The target was UPF0122 protein E7676_05975, from Clostridia.

Target sequence: MFEKNMRFVYLLDFYAELLDEHVRGVMRAYYEDDLSLAEIAEDVGISRQGVRHLIKKGEEQLDFFEARLGLAKRDEELFEICKTIRSISEHLAKSEDFSADSKELLNISEAIMKGNQDVRESN

Starting minibinder: SDEALANFLKYERRLILTAEAYNELKAEESEDMSDEDKELLKKLKKLVPKSIARAAEARREYIRSQ

Predicted complex (target, then binder):
């Protein structure tokens, strides 16, 4: 059985549009729709081995895009910065002088973290 | 809404990151650039306007949700 690395769900969110159309479709079916190799093979009209080849090709391309462009890593770094902003804003919210500004900062940091959370499926 | 704001900020981040990646790779462009990097640069150039359109759509949805 072919092992599924969920990191590629994350990379697809950044790079799906850089994949060739047919590779993109198979990768989304496999990683986003959770279809089996057999189900994809039936849908596309090729062998399971052909589906496996397309998935491997897509995974190699996603790894190349991330190695060269680093979009996912840079977005993760922003997420960590937002966690720091949240911590600072929570501290400032206890101050009478800065409570409104701290609430605005908390709202913005939470919205940024929520966007990343949807992609990463964090609890 | 909170969801519309999250989407707006997500796609603004994606636009900024994509444009920065394009500018960085474009600055490395040379006759010696690998064929793989040349192809990536072409793909990234096409992705920037798509990223702009997606961010604009998310912004419109956010404004409508207020």
């Amino acid at each position: 059985m072919f092992e599924k690395n969920m990191r590629f769900v994350y990379l697809l969110d950044f790079y799906a549009e850089l994949l060739d159309e047919h590779v993109r479709g198979v990768m989304r079916a496999y990683y986003e729709d959770d279809l089996s190799l057999a189900e994809i093979a039936e849908d596309v009209g090729i062998s399971r081995q052909g589906v496996r080849h397309l998935i491997k090709k897509g995974e190699e391309q996603l790894d190349f895009f991330e190695a060269r462009l680093g979009l996912a890593k840079r977005d993760e770094e922003l997420f960590e910065i937002c966690k720091t902003i949240r911590s600072i804003s929570e501290h400032l919210a206890k101050s009478e002088d800065f409570s409104a500004d701290s609430k605005e900062l908390l709202n913005i940091s939470e919205a940024i973290m929520k966007g990343n959370q949807d992609v990463r499926e964090s609890n | 809404s909170d969801e519309a704001l999250a989407n707006f900020l997500k796609y603004e981040r994606r636009l900024i990151l994509t444009a920065e990646a394009y500018n960085e790779l474009k600055a490395e462009e040379s006759e010696d650039m690998s064929d793989e990097d040349k192809e990536l640069l072409k793909k990234l150039k096409k992705l920037v306007p798509k990223s702009i359109a997606r961010a604009a759509e998310a912004r419109r949805e956010y404004i409508r949700s207020q």

Every structure and binding verdict here is a prediction from a modelled interface, not a measurement.

The first trial made two swaps in the binder's first helix, A6T and R13I. A6 had rested against the target's A111, while R13 had formed a salt bridge with the target's D75, packed against its L78 and I112, and hydrogen-bonded to its N116. The pair was expected to weaken binding and was dropped. T6 found no steady partner, and I13 only grazed the target's D75. A short, uncharged isoleucine probably could not replace arginine's reach and charge, though A6T may have shared the blame.

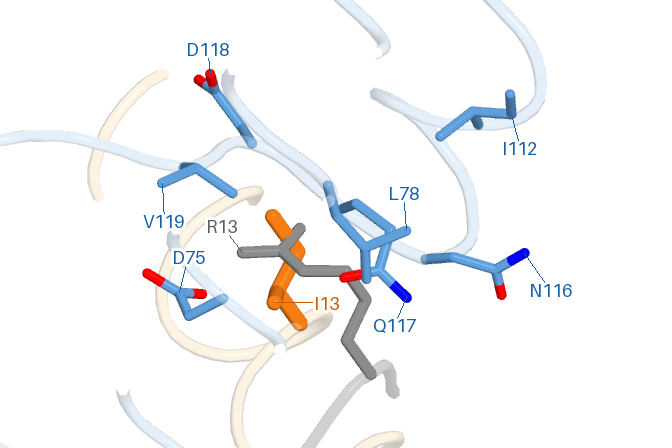
R13I, with the old side chain in gray, the new one in orange, and target residues including D75, L78, I112 and N116 in blue. Throughout, dashed lines are the polar contacts of just the one model drawn; the text goes by what most predictions agree on, which may be fewer bonds.

The second trial paired E24N in the first helix with L44Y in the second. E24 had made a salt bridge with the target's R74, and L44 had leaned on the target's L69. This form of the binder was predicted to grip far less tightly than the starting design. It had no reliable placement on the target, so its contacts could not be read. Losing a charge pair and crowding a leucine's space with tyrosine were both plausible causes.

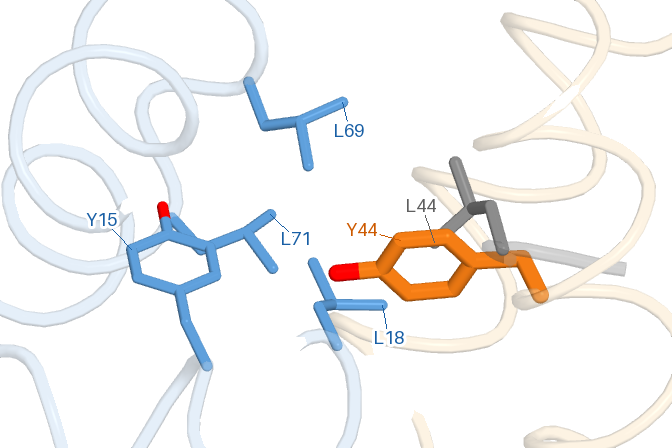
L44Y beside the target's Y15, L18, L69 and L71.

Next came L9I and E28D, both in the first helix, where L9 had touched the target's I112 and E28 had paired with the target's R68. For this binder, the swaps hindered predicted binding, and no trustworthy pose emerged. Both looked conservative, but aspartate is one carbon shorter than glutamate and isoleucine branches closer to the backbone than leucine, so either could have spoiled the fit.

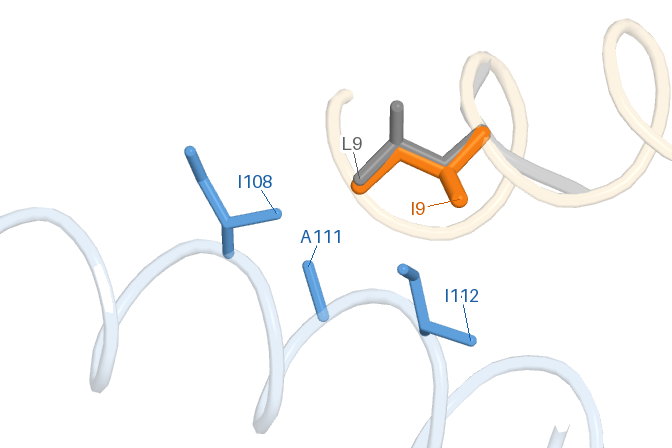
L9I laid onto the earlier design's pose, near the target's I108, A111 and I112.

The fourth trial combined R13I with A21N. The binder's R13 had held the target's D75, L78, I112 and N116, while A21, two turns along the helix, had only brushed the target's L69, L71 and R74. The computed verdict was strongly detrimental. The binder's position was uncertain, but a polar asparagine beside two target leucines may have added to the cost of losing the arginine.

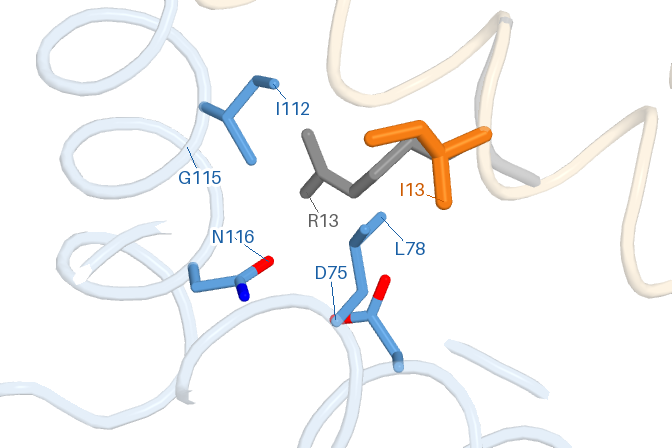
R13I overlaid on the earlier design's pose, with the target's D75, L78, I112 and N116.

R14L and L25E followed, again in the first helix. R14 had gripped the target's D13 through both a salt bridge and a backbone hydrogen bond, and had lain against the target's F14. L25 had just reached the target's R68. The swaps were expected to weaken binding, so the starting design stayed in place. There was no dependable pose to inspect, but leucine can make neither of arginine's polar links, which made R14L a reasonable suspect.

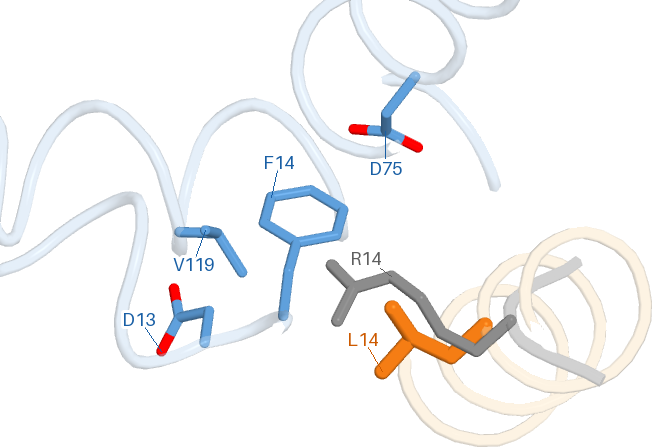
R14L with the target's D13, F14, D75 and V119.

The sixth trial turned one glutamate in each helix into glutamine, with E20Q and E36Q. E20 had formed a salt bridge with the target's R74, and E36 had sat against the target's F64. This form was predicted to grip the target more tightly, and it became the best design so far. Q20 only skimmed R74, while Q36 kept the contact with F64. A neutral amide may have suited that aromatic neighbour better than a charge did, or the binder may have gained from being less negative overall. The contacts alone did not explain the gain.

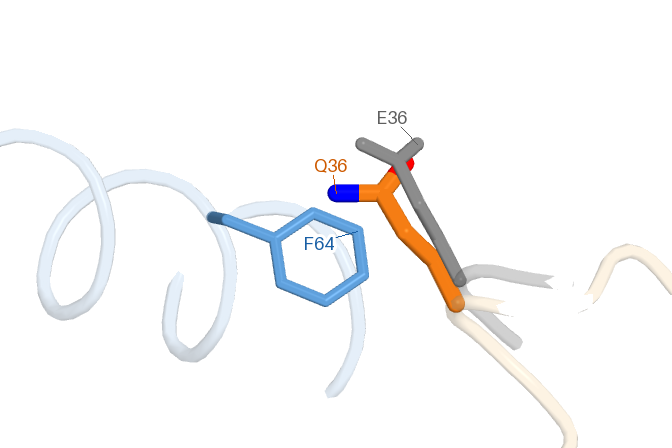
E36Q next to the target's F64.

On that new base, the seventh trial made R13L and Q36N. R13 still had its salt bridge to the target's D75 and its contacts with the target's L78, I112 and N116, and Q36 lay on the target's F64. For this binder, the pair hindered modelled binding and was discarded. N36 still reached F64, but L13 managed only a light touch on L78. The lost arginine contacts were the likelier cause, with leucine apparently no more able to supply them than isoleucine.

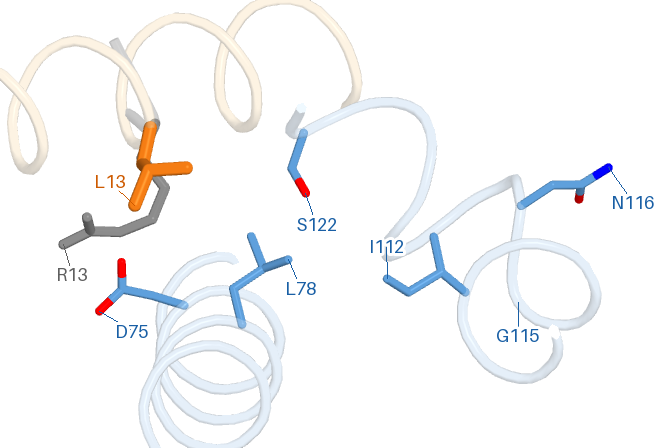
R13L among target residues including D75, L78, I112 and N116.

The eighth trial was a single swap in the second helix, R54K. R54 had paired with the target's E17 in the starting design, but had no lasting contact in the best design so far. The predicted effect was about nil, and the arginine stayed. K54 found no steady partner either, so trading one positive side chain for another probably changed little that the target could sense.

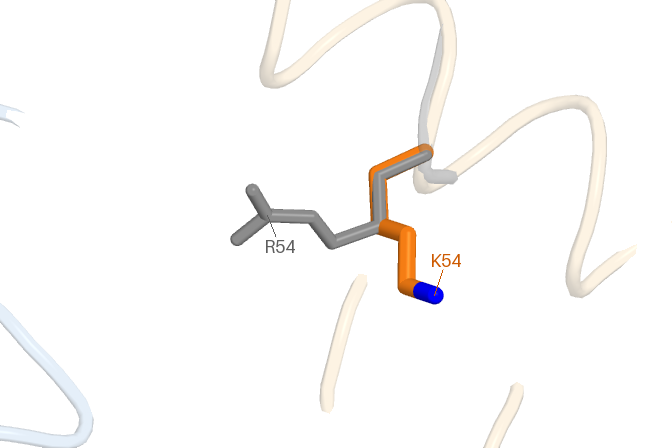
R54K, with the old binder laid onto the new pose and no target residue close enough to draw.

Then came K43Y, also in the second helix. K43 had packed against the target's L18, hydrogen-bonded to that residue's backbone and made a salt bridge with the target's D20. The swap was expected to weaken binding severely and was not kept. The variant could not be placed with confidence. Lysine offers a slim, flexible chain with a positive tip, and a bulky neutral ring probably could not do the same jobs.

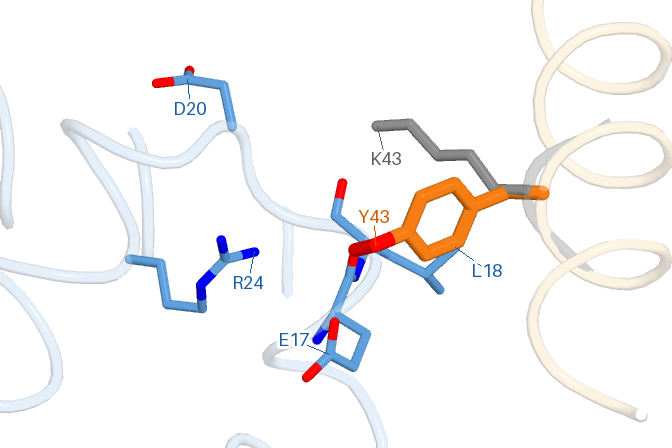
K43Y near the target's E17, L18, D20 and R24.

The tenth trial made L17F in the first helix, where the leucine had lain against the target's R74 and D75. The L17F form of the binder was predicted to grip more tightly and became the best design so far. F17 kept both contacts and added the target's L78. Because the swap came alone, it earned the credit: the larger ring probably covered more of the nonpolar surface offered by L78 and the carbon chain of R74.

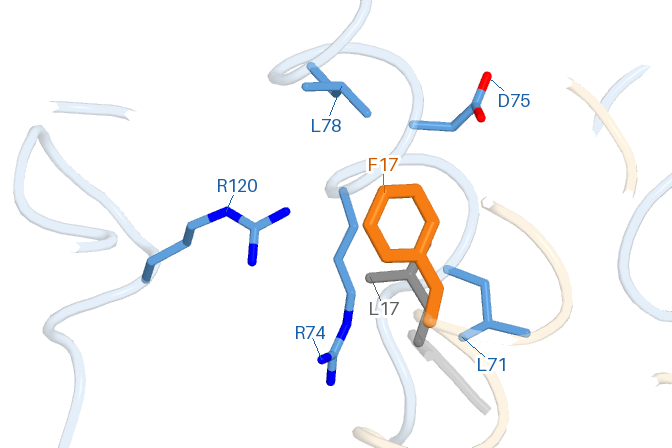
L17F with the target's L71, R74, D75 and L78.

R13E and F17R came next, one helical turn apart. At this stage R13 packed against the target's D75 and L78 and kept its salt bridge to D75, while F17 covered the target's R74, D75 and L78. For this binder, the swaps greatly hindered predicted binding and left no credible pose. Repulsion was a likely reason, since they put a negative charge where the binder had faced D75 and a positive one where it had faced R74.

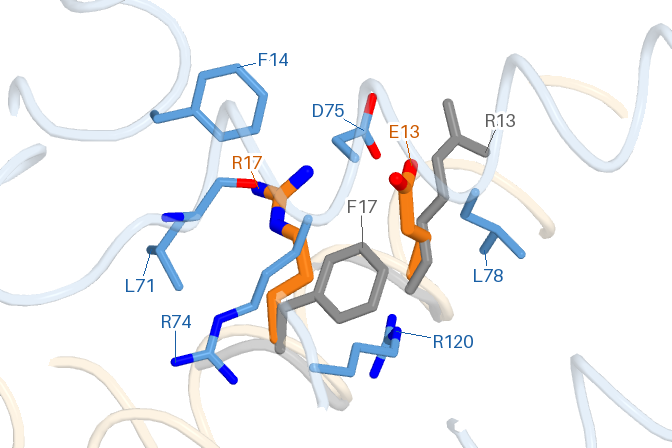
F17R and R13E laid onto the earlier design's pose, with target residues including R74, D75 and L78.

The twelfth trial made F17K and Q36M, replacing the ring that lay on the target's R74, D75 and L78 and the glutamine that lay on its F64. The computed verdict was again strongly detrimental, and the pose was unresolved. Like arginine, lysine would have traded aromatic packing for a positive charge near R74. That suggested a shared cause, although neither swap at binder position 17 had been made alone.

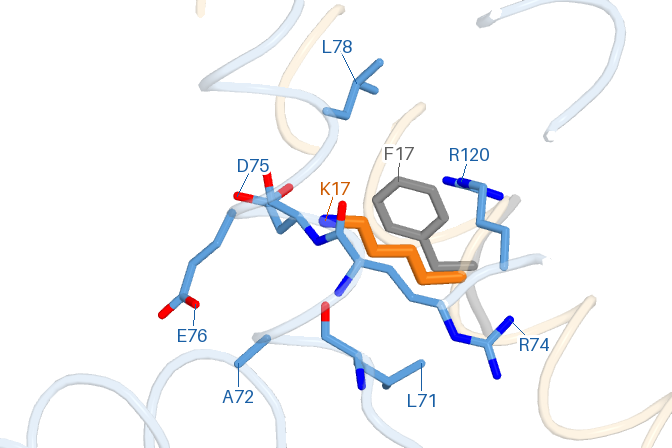
F17K overlaid on the earlier design's pose, with target residues including L71, R74, D75 and L78.

Q36M then appeared with K10L. In the first helix, K10 had made a salt bridge with the target's D13, while Q36 had its usual contact with the target's F64. The pair was expected to weaken binding and was set aside. M36 still rested on F64, but L10 had no steady contact, and the binder shifted on the target. The missing salt bridge was the most visible explanation, though methionine was not cleared.

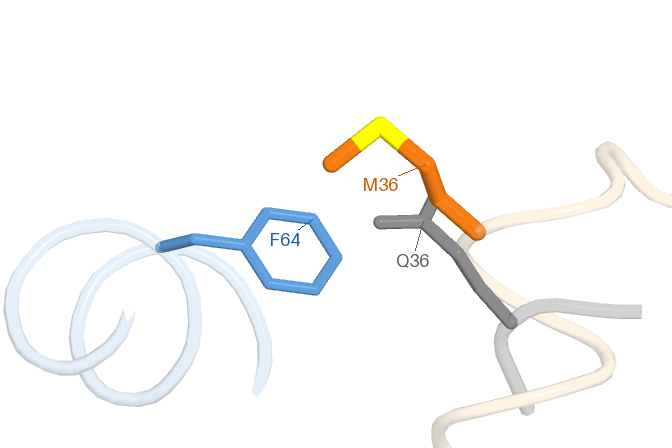
Q36M beside the target's F64.

The fourteenth trial joined R14L to E28R. R14 had been tied to the side chain and backbone of the target's D13 and had touched its F14, while E28 had paired with the target's R68. This form was predicted to grip far less tightly and was rejected. L14 kept only the contact with F14, and R28 sat close to the equally positive R68. Elsewhere, the binder's F17 picked up the target's L71, but A21 lost the target's L69 and L40 lost the target's F64. Breaking two salt bridges and adding a repulsion probably unsettled the wider interface.

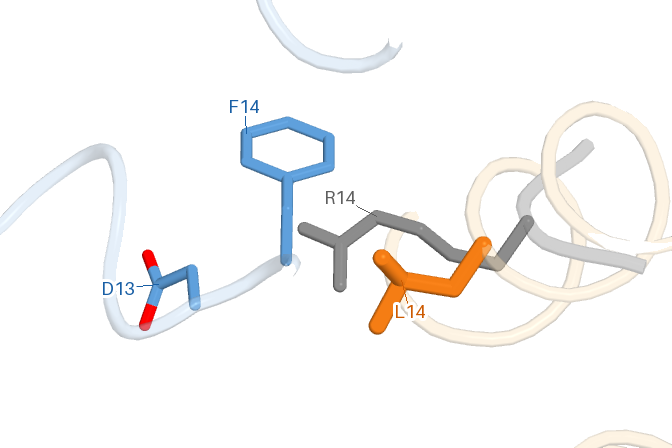
R14L with the target's D13 and F14.

The fifteenth trial made F8Y in the first helix and S51R in the second. Neither old residue had held a steady contact with the target. For this binder, the pair helped predicted binding, and both swaps entered the best design so far. Y8 remained unengaged, but R51 formed a salt bridge with the target's E17 and a hydrogen bond to the backbone of its F14. Arginine's length probably spanned a gap that serine could not, although a contribution from F8Y could not be excluded.

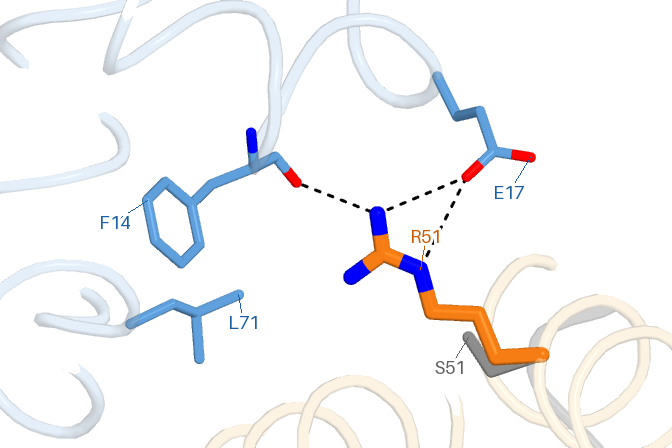
S51R, with the old binder laid onto the new pose, near the target's F14, E17 and L71.

Q20W followed on its own, in the first helix. By now Q20 was hydrogen-bonded to the target's R74. The modelled verdict was detrimental, so glutamine stayed. W20 packed against the target's R74, G115, N116 and V119, but touching more residues did not make a better design. The lost hydrogen bond, or the cost of fitting a large ring into partly polar surroundings, may have outweighed the added packing.

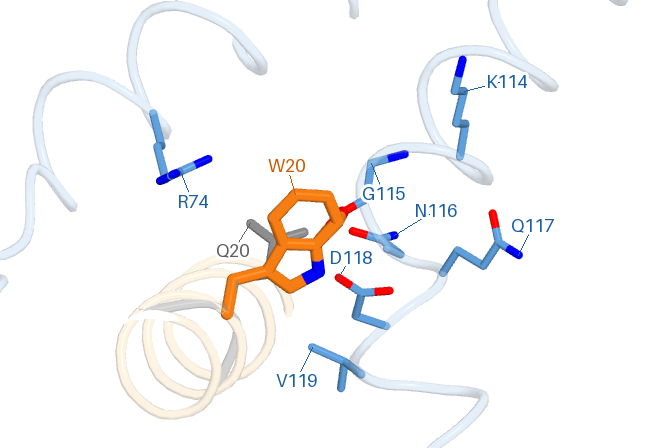
Q20W, with the old binder laid onto the new pose, among target residues including R74, G115, N116 and V119.

The seventeenth trial combined A21L and E28D. A21 had nestled against the target's L69, and E28 had held its salt bridge with the target's R68. The swaps were expected to weaken binding sharply and were dropped. L21 reached the target's L69, L71 and R74, but D28 had no steady partner and the binder's L40 came away from the target's F64. Aspartate was probably too short for the salt bridge, and leucine may have propped apart surfaces that alanine had allowed to meet.

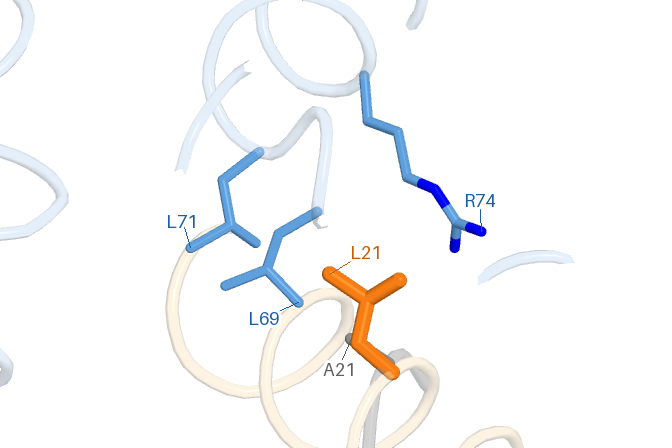
A21L, with the old binder laid onto the new pose, beside the target's L69, L71 and R74.

Next, L9R and I52R put an arginine into each helix. L9 had packed against the target's I112, and I52 had made no lasting contact. This form was predicted to grip the target more tightly and became the best design so far. The pose shifted: R52 met the target's N123, R9 had no steady partner, and the binder's R13 stopped packing against the target's D75 while keeping the salt bridge. These changes did not clearly explain the gain, but they suggested that the contact with I112 was dispensable.

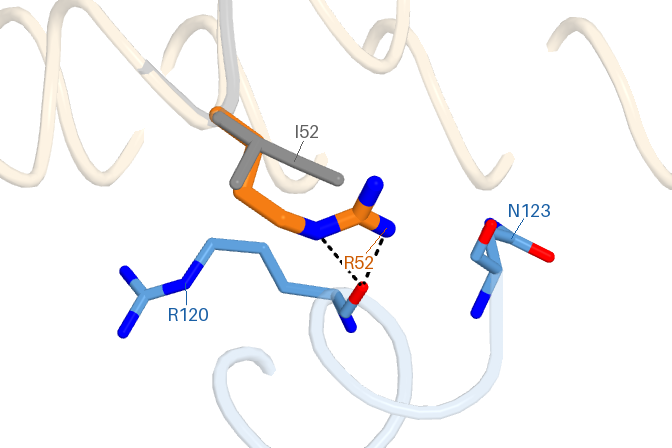
I52R, with the old binder laid onto the new pose, near the target's R120 and N123.

The nineteenth trial made L40P and L47V in the second helix. L40 had sat among the target's F64, F65, R68 and L69, and L47 against its E17 and L18. For this binder, the pair hindered predicted binding and was not kept. V47 held both of its contacts, but P40 retained only F64 and L69. The binder's Y8 gained a hydrogen bond to the target's Q117, while A21 lost the target's L69. Proline was the likelier culprit, since it is smaller than leucine and tends to disrupt a helix.

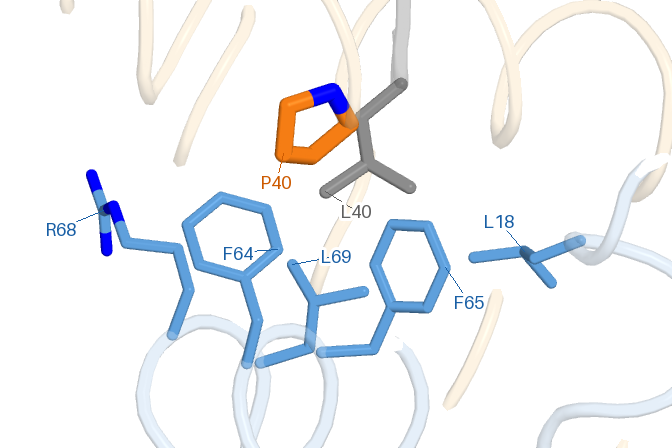
L40P with the target's L18, F64, F65, R68 and L69.

The best design overall was the one from the eighteenth trial, carrying F8Y, L9R, L17F, E20Q, E36Q, S51R and I52R. It was predicted to bind far better than the starting design, and its interface was modelled with confidence.

Final minibinder: SDEALANYRKYERRLIFTAQAYNELKAEESEDMSDQDKELLKKLKKLVPKRRARAAEARREYIRSQ

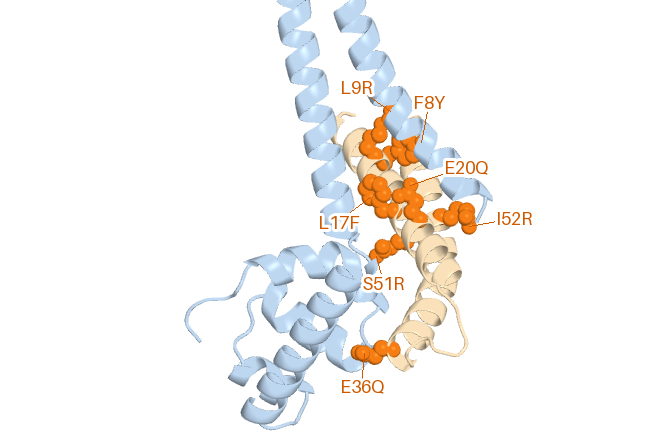
The whole final complex, with the target in pale blue, the binder in pale orange and the side chains that differ from the start as orange spheres.

Against this target, the predictions favored long, charged side chains matched to opposite charges. On the binder's positive side, K10 and R14 met the target's D13, R13 met its D75, K43 its D20 and R51 its E17. R14, K43 and R51 also hydrogen-bonded to the target's backbone. On the binder's negative side, E24 met the target's R74, while E28 and D37 met its R68. Most of these positions changed only in paired swaps, and D37 never changed, so the most direct evidence was for K43.

The predictions also favored nonpolar packing of the proper size. The clearest gain came from phenylalanine at binder position 17, against the target's R74, D75 and L78. The best design kept leucines at 40 and 44 for the target's patch from F64 to L69, a leucine at 47 for the target's E17 and L18, and a small alanine at 21. Neutral glutamines at 20 and 36 were favored as a pair, as were arginines at 9 and 52, for less obvious reasons.

The swaps to avoid, going by these predictions, were those that removed or reversed the binder's charges at 10, 13, 14, 24, 28 and 43, shortened E28, put a positive charge at 17 or placed proline at 40. Larger side chains at 20, 21 and 44 also appeared only in designs that fared worse, even when the new residue touched more of the target.